Point mutations in a minibinder against a KstR2 C-terminal domain-containing protein

The target is an HTH-type transcriptional repressor KstR2 C-terminal domain-containing protein from Bacillota, possibly represented here by a single domain. The site is largely helical and combines aromatic and aliphatic side chains with charged ones.

Target sequence: MQANNMYQSPTNKLQAIIKDFVKVFDIYKPQISVFYQENIYLKQTYESLIKEKRDRFKQLIFQTIQEGKANGEFRQDLPVEITGMAILGMVNWTYKWYQQTGKYSIEEISDIFVDLILHAILQQDINSHAYESILVDKG

The starting minibinder has 91 residues and meets the target with two helices: SDAAAAEIVITFAQAMDKMLEHLRLSHQLNEAEDRIANSDDDDEIEKYQALRKQYIAQKEQMSKELAALMAKLSELFAERRRERERERARQ

Backbone model:
Amino acid sequence: MQANNMYQSPTNKLQAIIKDFVKVFDIYKPQISVFYQENIYLKQTYESLIKEKRDRFKQLIFQTIQEGKANGEFRQDLPVEITGMAILGMVNWTYKWYQQTGKYSIEEISDIFVDLILHAILQQDINSHAYESILVDKG
Amino acid sequence: SDAAAAEIVITFAQAMDKMLEHLRLSHQLNEAEDRIANSDDDDEIEKYQALRKQYIAQKEQMSKELAALMAKLSELFAERRRERERERARQ
Repeated sequence: MQANNMYQSPTNKLQAIIKDFVKVFDIYKPQISVFYQENIYLKQTYESLIKEKRDRFKQLIFQTIQEGKANGEFRQDLPVEITGMAILGMVNWTYKWYQQTGKYSIEEISDIFVDLILHAILQQDINSHAYESILVDKG
Repeated sequence: SDAAAAEIVITFAQAMDKMLEHLRLSHQLNEAEDRIANSDDDDEIEKYQALRKQYIAQKEQMSKELAALMAKLSELFAERRRERERERARQ
């Protein structure tokens, strides 16, 4: 893992993933919105195909979190799957409320998302504890 | 119909694949740019400059293919709406 990715940190990877994902929702909001609102896939085969593609995006985020935990950039007490699903939930929900004519550009929104997420997941200095963590990584 | 729904879902799945590949190429491009900026080995710099050009061209191609797939989705949705309107007019 480390030898294959020695020049780009998991923090930078996560930032790039979030920003690219949010930008796609801005550009193609109409098509994405209609697809999910039309309930177009009624058969299990069609649902399975879309789930497979969503799972690939999900695994990219999970693997990035795992790498950041392994190299010390991210908090060790984070459950990978729950943390990744929280990130996806925040980003995916943007299509429901984001308006291109709103107060914030999509670039500003993505920067705010990255700021929120990194403040929550980056490993903190040990002498700055404000509270005892109650999180348990169940593996 | 089942055939029309299948074409929409397959087209959307193809678009998801292009989005994922474009993201992977963005990571490779960033890595190549970091190696160019931080290396003092002329052979390594030349290697990553060539790869950088390749990744840029591939990203542009993926964006073009994604746009074409999204345009196809828009037409498929428009035809689905027209078909529903024709059915309502017959009732």

All structures here are predicted, and every effect on binding is judged from a computer's assessment of the interface rather than measured. Each design adds one mutation to the template, meaning the best design so far.

The first design introduces L29I in helix 1 of the binder, where Leu29 has no consistent contact with the target. It is a better predicted binder and becomes the template. Ile29 also lacks a partner, but binder His22 gains a hydrogen bond to target Asp20 and contact with Val24, and binder Leu23 forms a backbone hydrogen bond with Asp20. The branched isoleucine may act indirectly, adjusting how this stretch of helix sits.

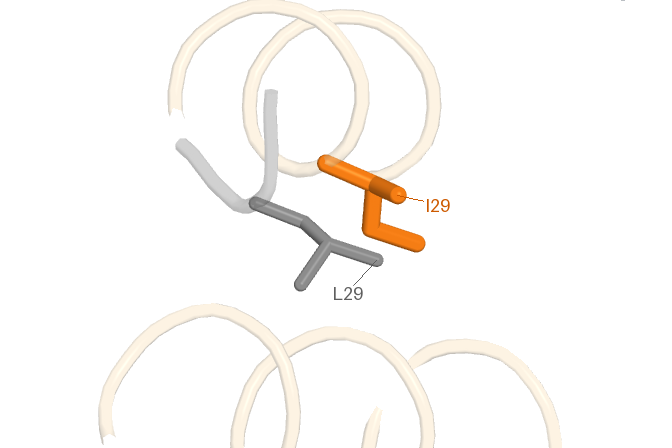
L29I, with no target residue near enough to draw; close-ups show the old side chain in gray, the new one in orange and target residues in blue. Throughout, dashed lines are the polar contacts of just the one model drawn; some don't hold up in repeat predictions, and the text doesn't count them.

H22R replaces the helix 1 histidine that now bonds to target Asp20 and rests against Val24. The predicted effect is strongly negative, and the binder can no longer be placed reliably. Although arginine could in principle pair with aspartate, its long, flexible side chain may fit here less well than a ring.

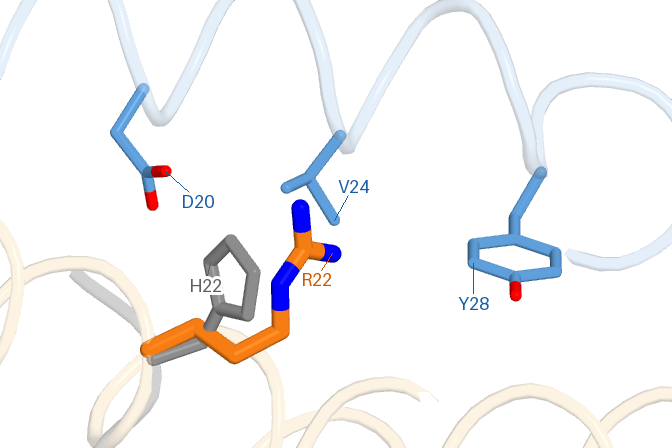
H22R laid onto the template's pose, with target Asp20, Val24 and Tyr28.

One turn along, S26Y alters a binder serine that lies against target Asp20 and hydrogen bonds to it. This design comes out far behind in the prediction. No dependable binding arrangement emerges, plausibly because tyrosine is too bulky to reproduce the close approach of the serine hydroxyl.

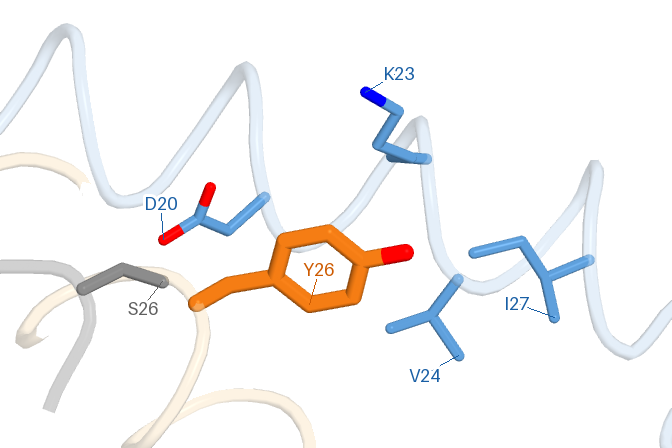
S26Y with target Asp20, Lys23, Val24 and Ile27.

In helix 2, A57E changes a binder alanine that has no regular partner on the target. The prediction is essentially unchanged, so the template stays. The glutamate also remains out of contact, which probably makes its charge immaterial.

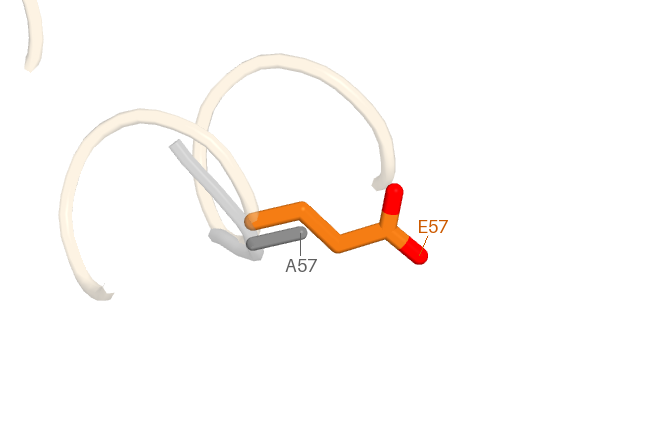
A57E, with no target residue within drawing distance.

D17H removes a helix 1 aspartate that lies against target Lys53 and forms salt bridges with both Lys53 and Arg56. The result is a far poorer predicted binder, whose position on the target is uncertain. Histidine carries no negative charge, so losing the pairing with this basic patch is the likely cause.

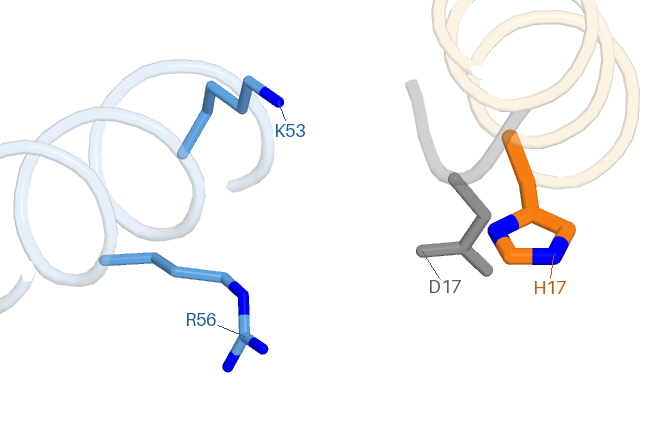
D17H with target Lys53 and Arg56.

Binder Phe12, in helix 1, nestles among target Ile32, Phe35 and Tyr36, and F12D exchanges it for aspartate. The mutation is expected to reduce affinity sharply. The modelled complex loses definition, presumably because a short, charged side chain cannot cover this hydrophobic surface and is costly to withdraw from water.

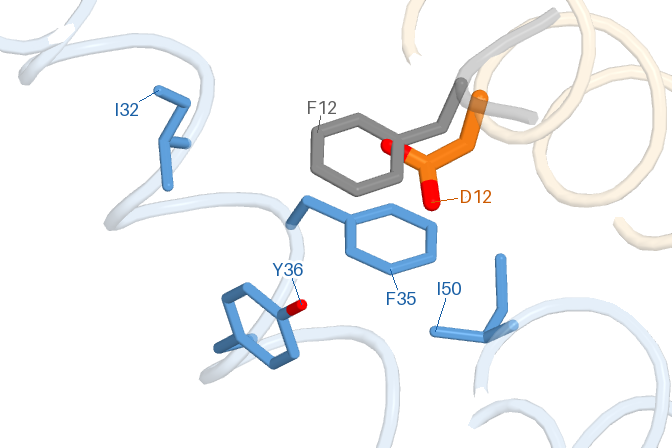
F12D laid onto the template's pose, with target Ile32, Phe35, Tyr36 and Ile50.

N30A shortens a helix 1 asparagine that only grazes target Ala16. The design comes out ahead in the prediction, and N30A joins L29I in the template. Ala30 sits against target Asn12, binder Arg24 reaches target Leu60, and binder His27 gains contact with target Ile17 and a hydrogen bond to Thr64. Binder His22 and Glu31 lose touch with target Val24 and Gln8, respectively. A small, helix-favoring residue may let this segment settle more comfortably.

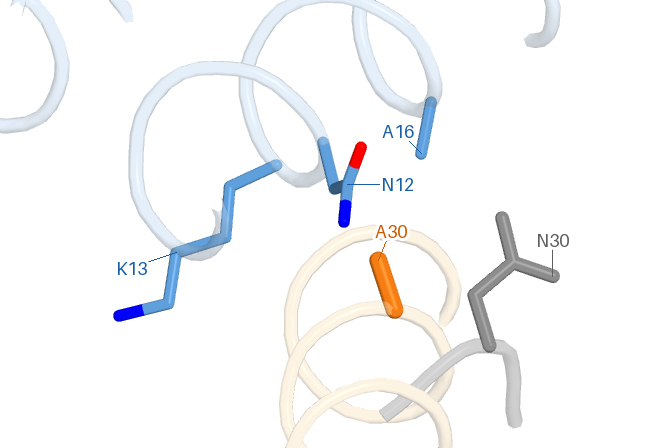
N30A with target Asn12, Lys13 and Ala16.

M62V concerns a helix 2 methionine without lasting target contact. It is level with the template by the score and is not retained. Val62 likewise stays off the target. Small shifts elsewhere may cancel out, among them a new salt bridge from binder Lys59 to target Asp20 and the separation of binder Ala30 from target Asn12.

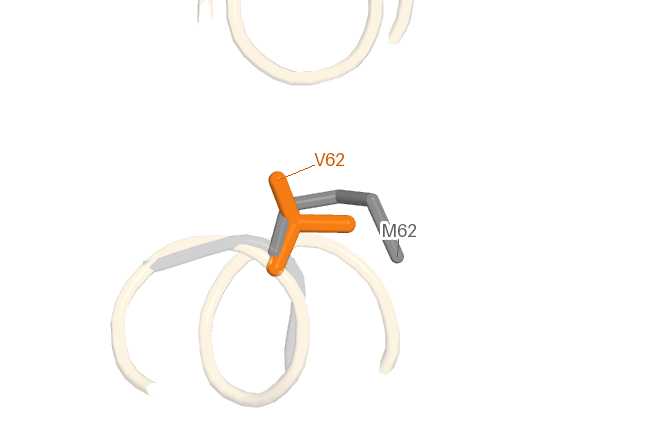
M62V, with no target residue close enough to show.

K59I puts isoleucine in place of that helix 2 lysine, which in the template only brushes target Asp20. The design is markedly inferior by the score. Ile59 makes no stable contact, and binder Met16 and His22 no longer rest against target Phe57 and Asp20, respectively. A positive charge near Asp20 may matter, although the faint original contact hardly explains so large an effect.

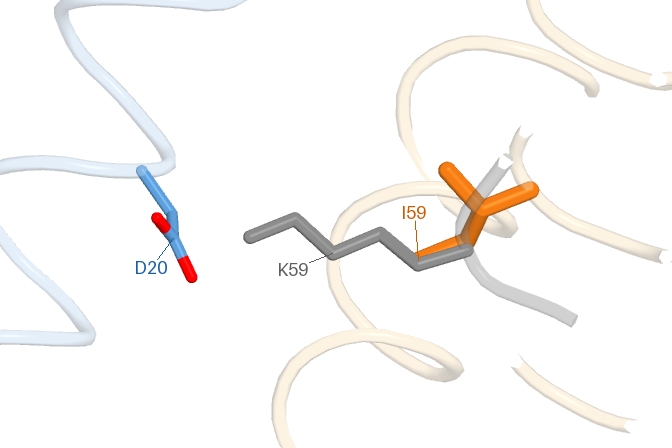
K59I with target Asp20.

S74T adds a methyl group to the helix 2 serine that hydrogen bonds to target Gln31. The predicted effect is neutral, and serine is kept. Thr74 preserves the bond, and binder Leu20 picks up target Leu60. Either small hydroxyl side chain appears adequate.

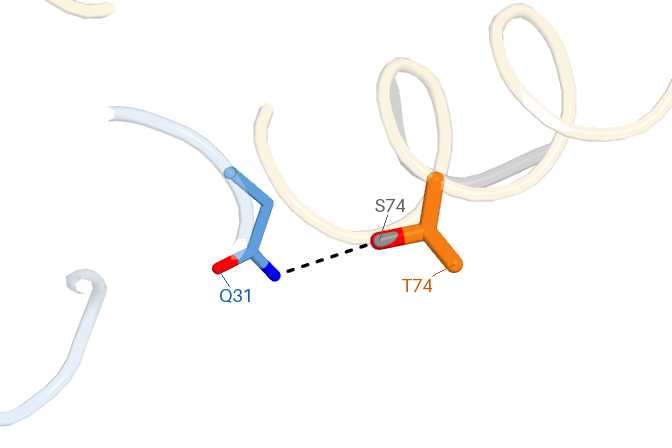
S74T with target Gln31.

Near the start of helix 1, A5W enlarges an alanine that does not consistently reach the target. This is a poorer predicted binder than the template. Trp5 contacts target Glu38, Leu42 and Tyr46, but binder Ala13 parts from target Lys53. The large ring may gain its contacts at the expense of the helix's seating.

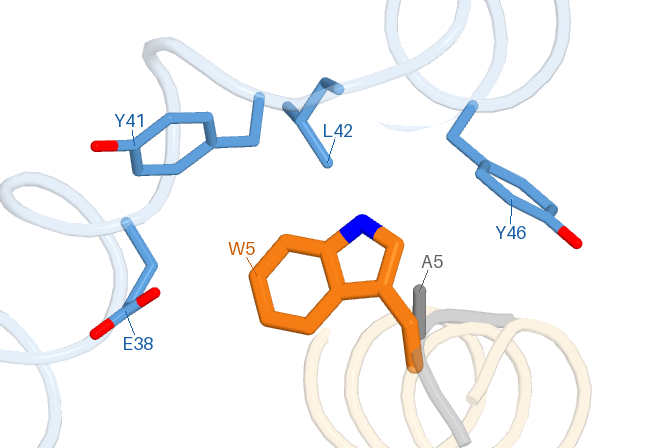
A5W with target Glu38, Tyr41, Leu42 and Tyr46.

F77L changes the helix 2 phenylalanine lying across target Gln31, Val34 and Phe35. Expected affinity is about the same, and the template stands. Leu77 meets target Val34, Phe35 and Glu38, while binder Phe12 gains target Ile50. Hydrophobic character seems sufficient here without an aromatic ring.

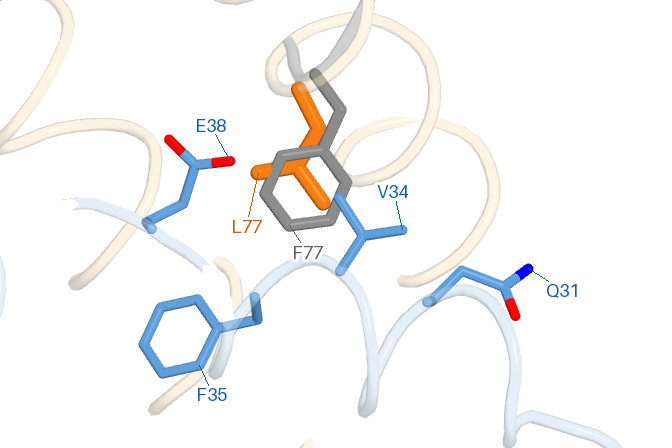
F77L with target Gln31, Val34, Phe35 and Glu38.

H27A trims a helix 1 histidine that touches target Lys13, Ile17 and Leu60 and hydrogen bonds to Thr64. The predicted effect is positive, and the mutation is carried forward. Ala27 keeps Lys13 and Ile17, while binder Leu20 and Leu23 take over the contact with target Leu60. Losses include the Thr64 bond, the backbone bond between binder Leu23 and target Asp20, and a salt bridge from binder Glu31 to target Lys13. Closer hydrophobic packing by the leucines may outweigh these polar interactions.

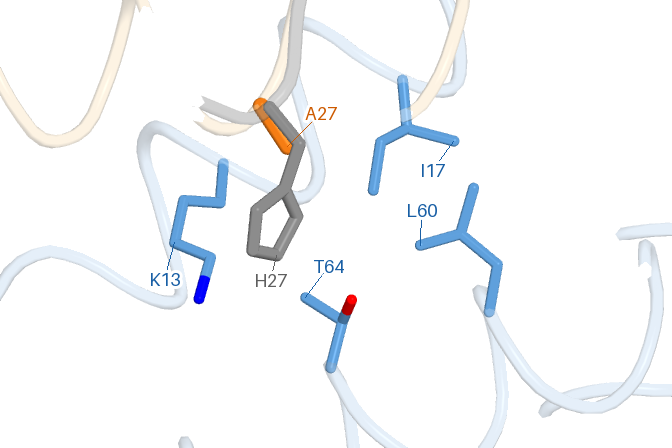
H27A with target Lys13, Ile17, Leu60 and Thr64.

H22W returns to binder His22, which in this template hydrogen bonds to target Asp20. The design ties in the prediction and is not adopted. Trp22 leans on target Asp20 and Val24 without that bond. Binder Lys59 gains a salt bridge to Asp20, while binder Leu23 and Ser26 lose target Leu60 and Ala16, respectively. The hydrogen bond thus looks dispensable, and the contrast with arginine suggests that a ring suits this position, though the templates differ.

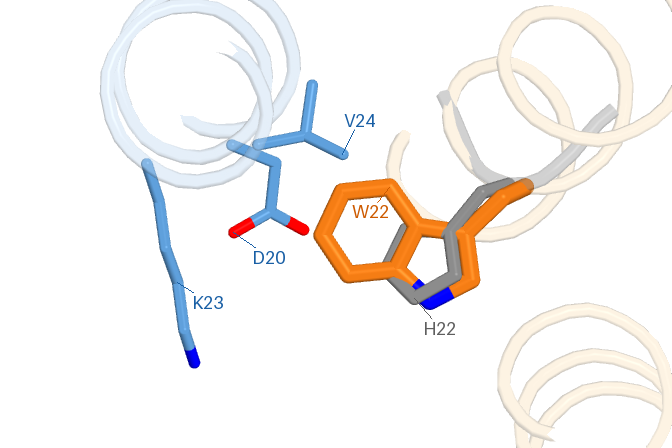
H22W with target Asp20, Lys23 and Val24.

N38V replaces a helix 1 asparagine in marginal contact with target Met6. Predicted binding is little changed, leaving the template in place. Val38 has no persistent partner, consistent with a position at the fringe of the site.

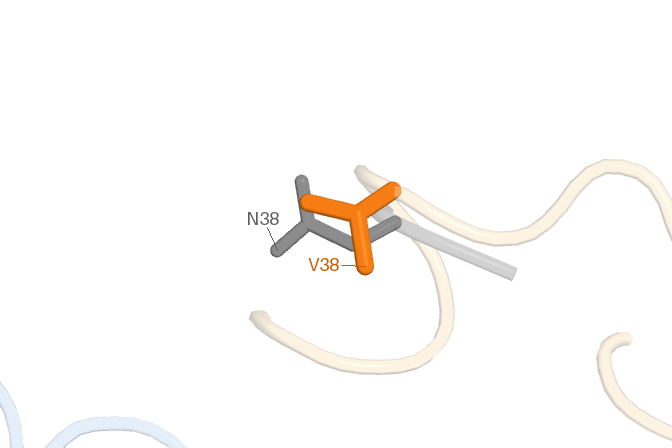
N38V, with no target residue near enough to appear.

A67F places a large ring on helix 2, where Ala67 just reaches target Tyr28. The design is neither superior nor inferior by the score, so alanine remains. Phe67 engages Tyr28 just as faintly, suggesting that the added bulk buries little new surface.

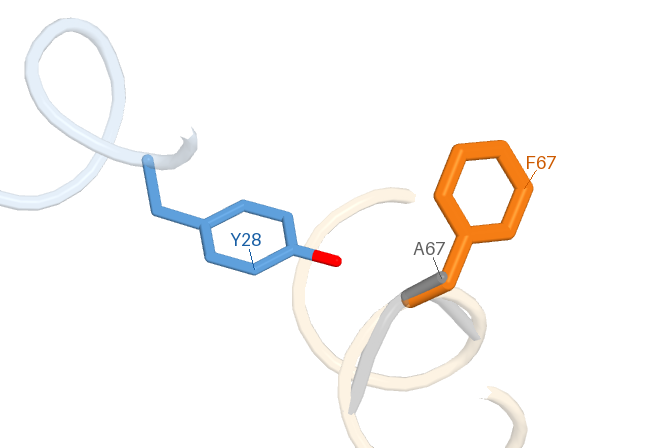
A67F with target Tyr28.

The best design overall carries L29I, N30A and H27A. It is a far better predicted binder than the start, and its interface is modelled with confidence.

Final sequence: SDAAAAEIVITFAQAMDKMLEHLRLSAQIAEAEDRIANSDDDDEIEKYQALRKQYIAQKEQMSKELAALMAKLSELFAERRRERERERARQ

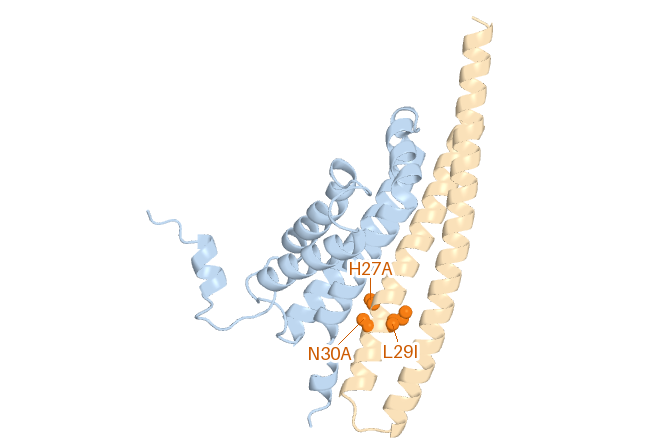
The final complex, with the target in pale blue, the binder in pale orange and the side chains that differ from the start as orange spheres.

The predictions favor a binder whose first helix presents a hydrophobic stripe. Binder Phe12 covers target Ile32, Phe35 and Tyr36, and binder Met16, Met19, Leu20 and Leu23 gather around target Phe57, although those four were not varied. Alongside, the predictions favor an acidic residue at binder position 17 for target Lys53 and Arg56. Around target Asp20, they favor a binder with a small serine at 26, lysine at 59 and a ring, histidine or tryptophan, at 22. Alanine is preferred to the original polar residues at binder positions 27 and 30, and isoleucine to leucine at 29, off the interface. On helix 2, serine or threonine at 74 serves target Gln31, and phenylalanine or leucine at 77 covers target Val34 and Phe35.

By the same predictions, the binder should avoid aspartate at hydrophobic position 12, loss of the charges at 17 and 59, arginine at 22, and bulky aromatics at 5 and 26. Extra contacts alone do not ensure a better predicted binder, and against this target a smaller side chain that lets its neighbors fit can be worth more.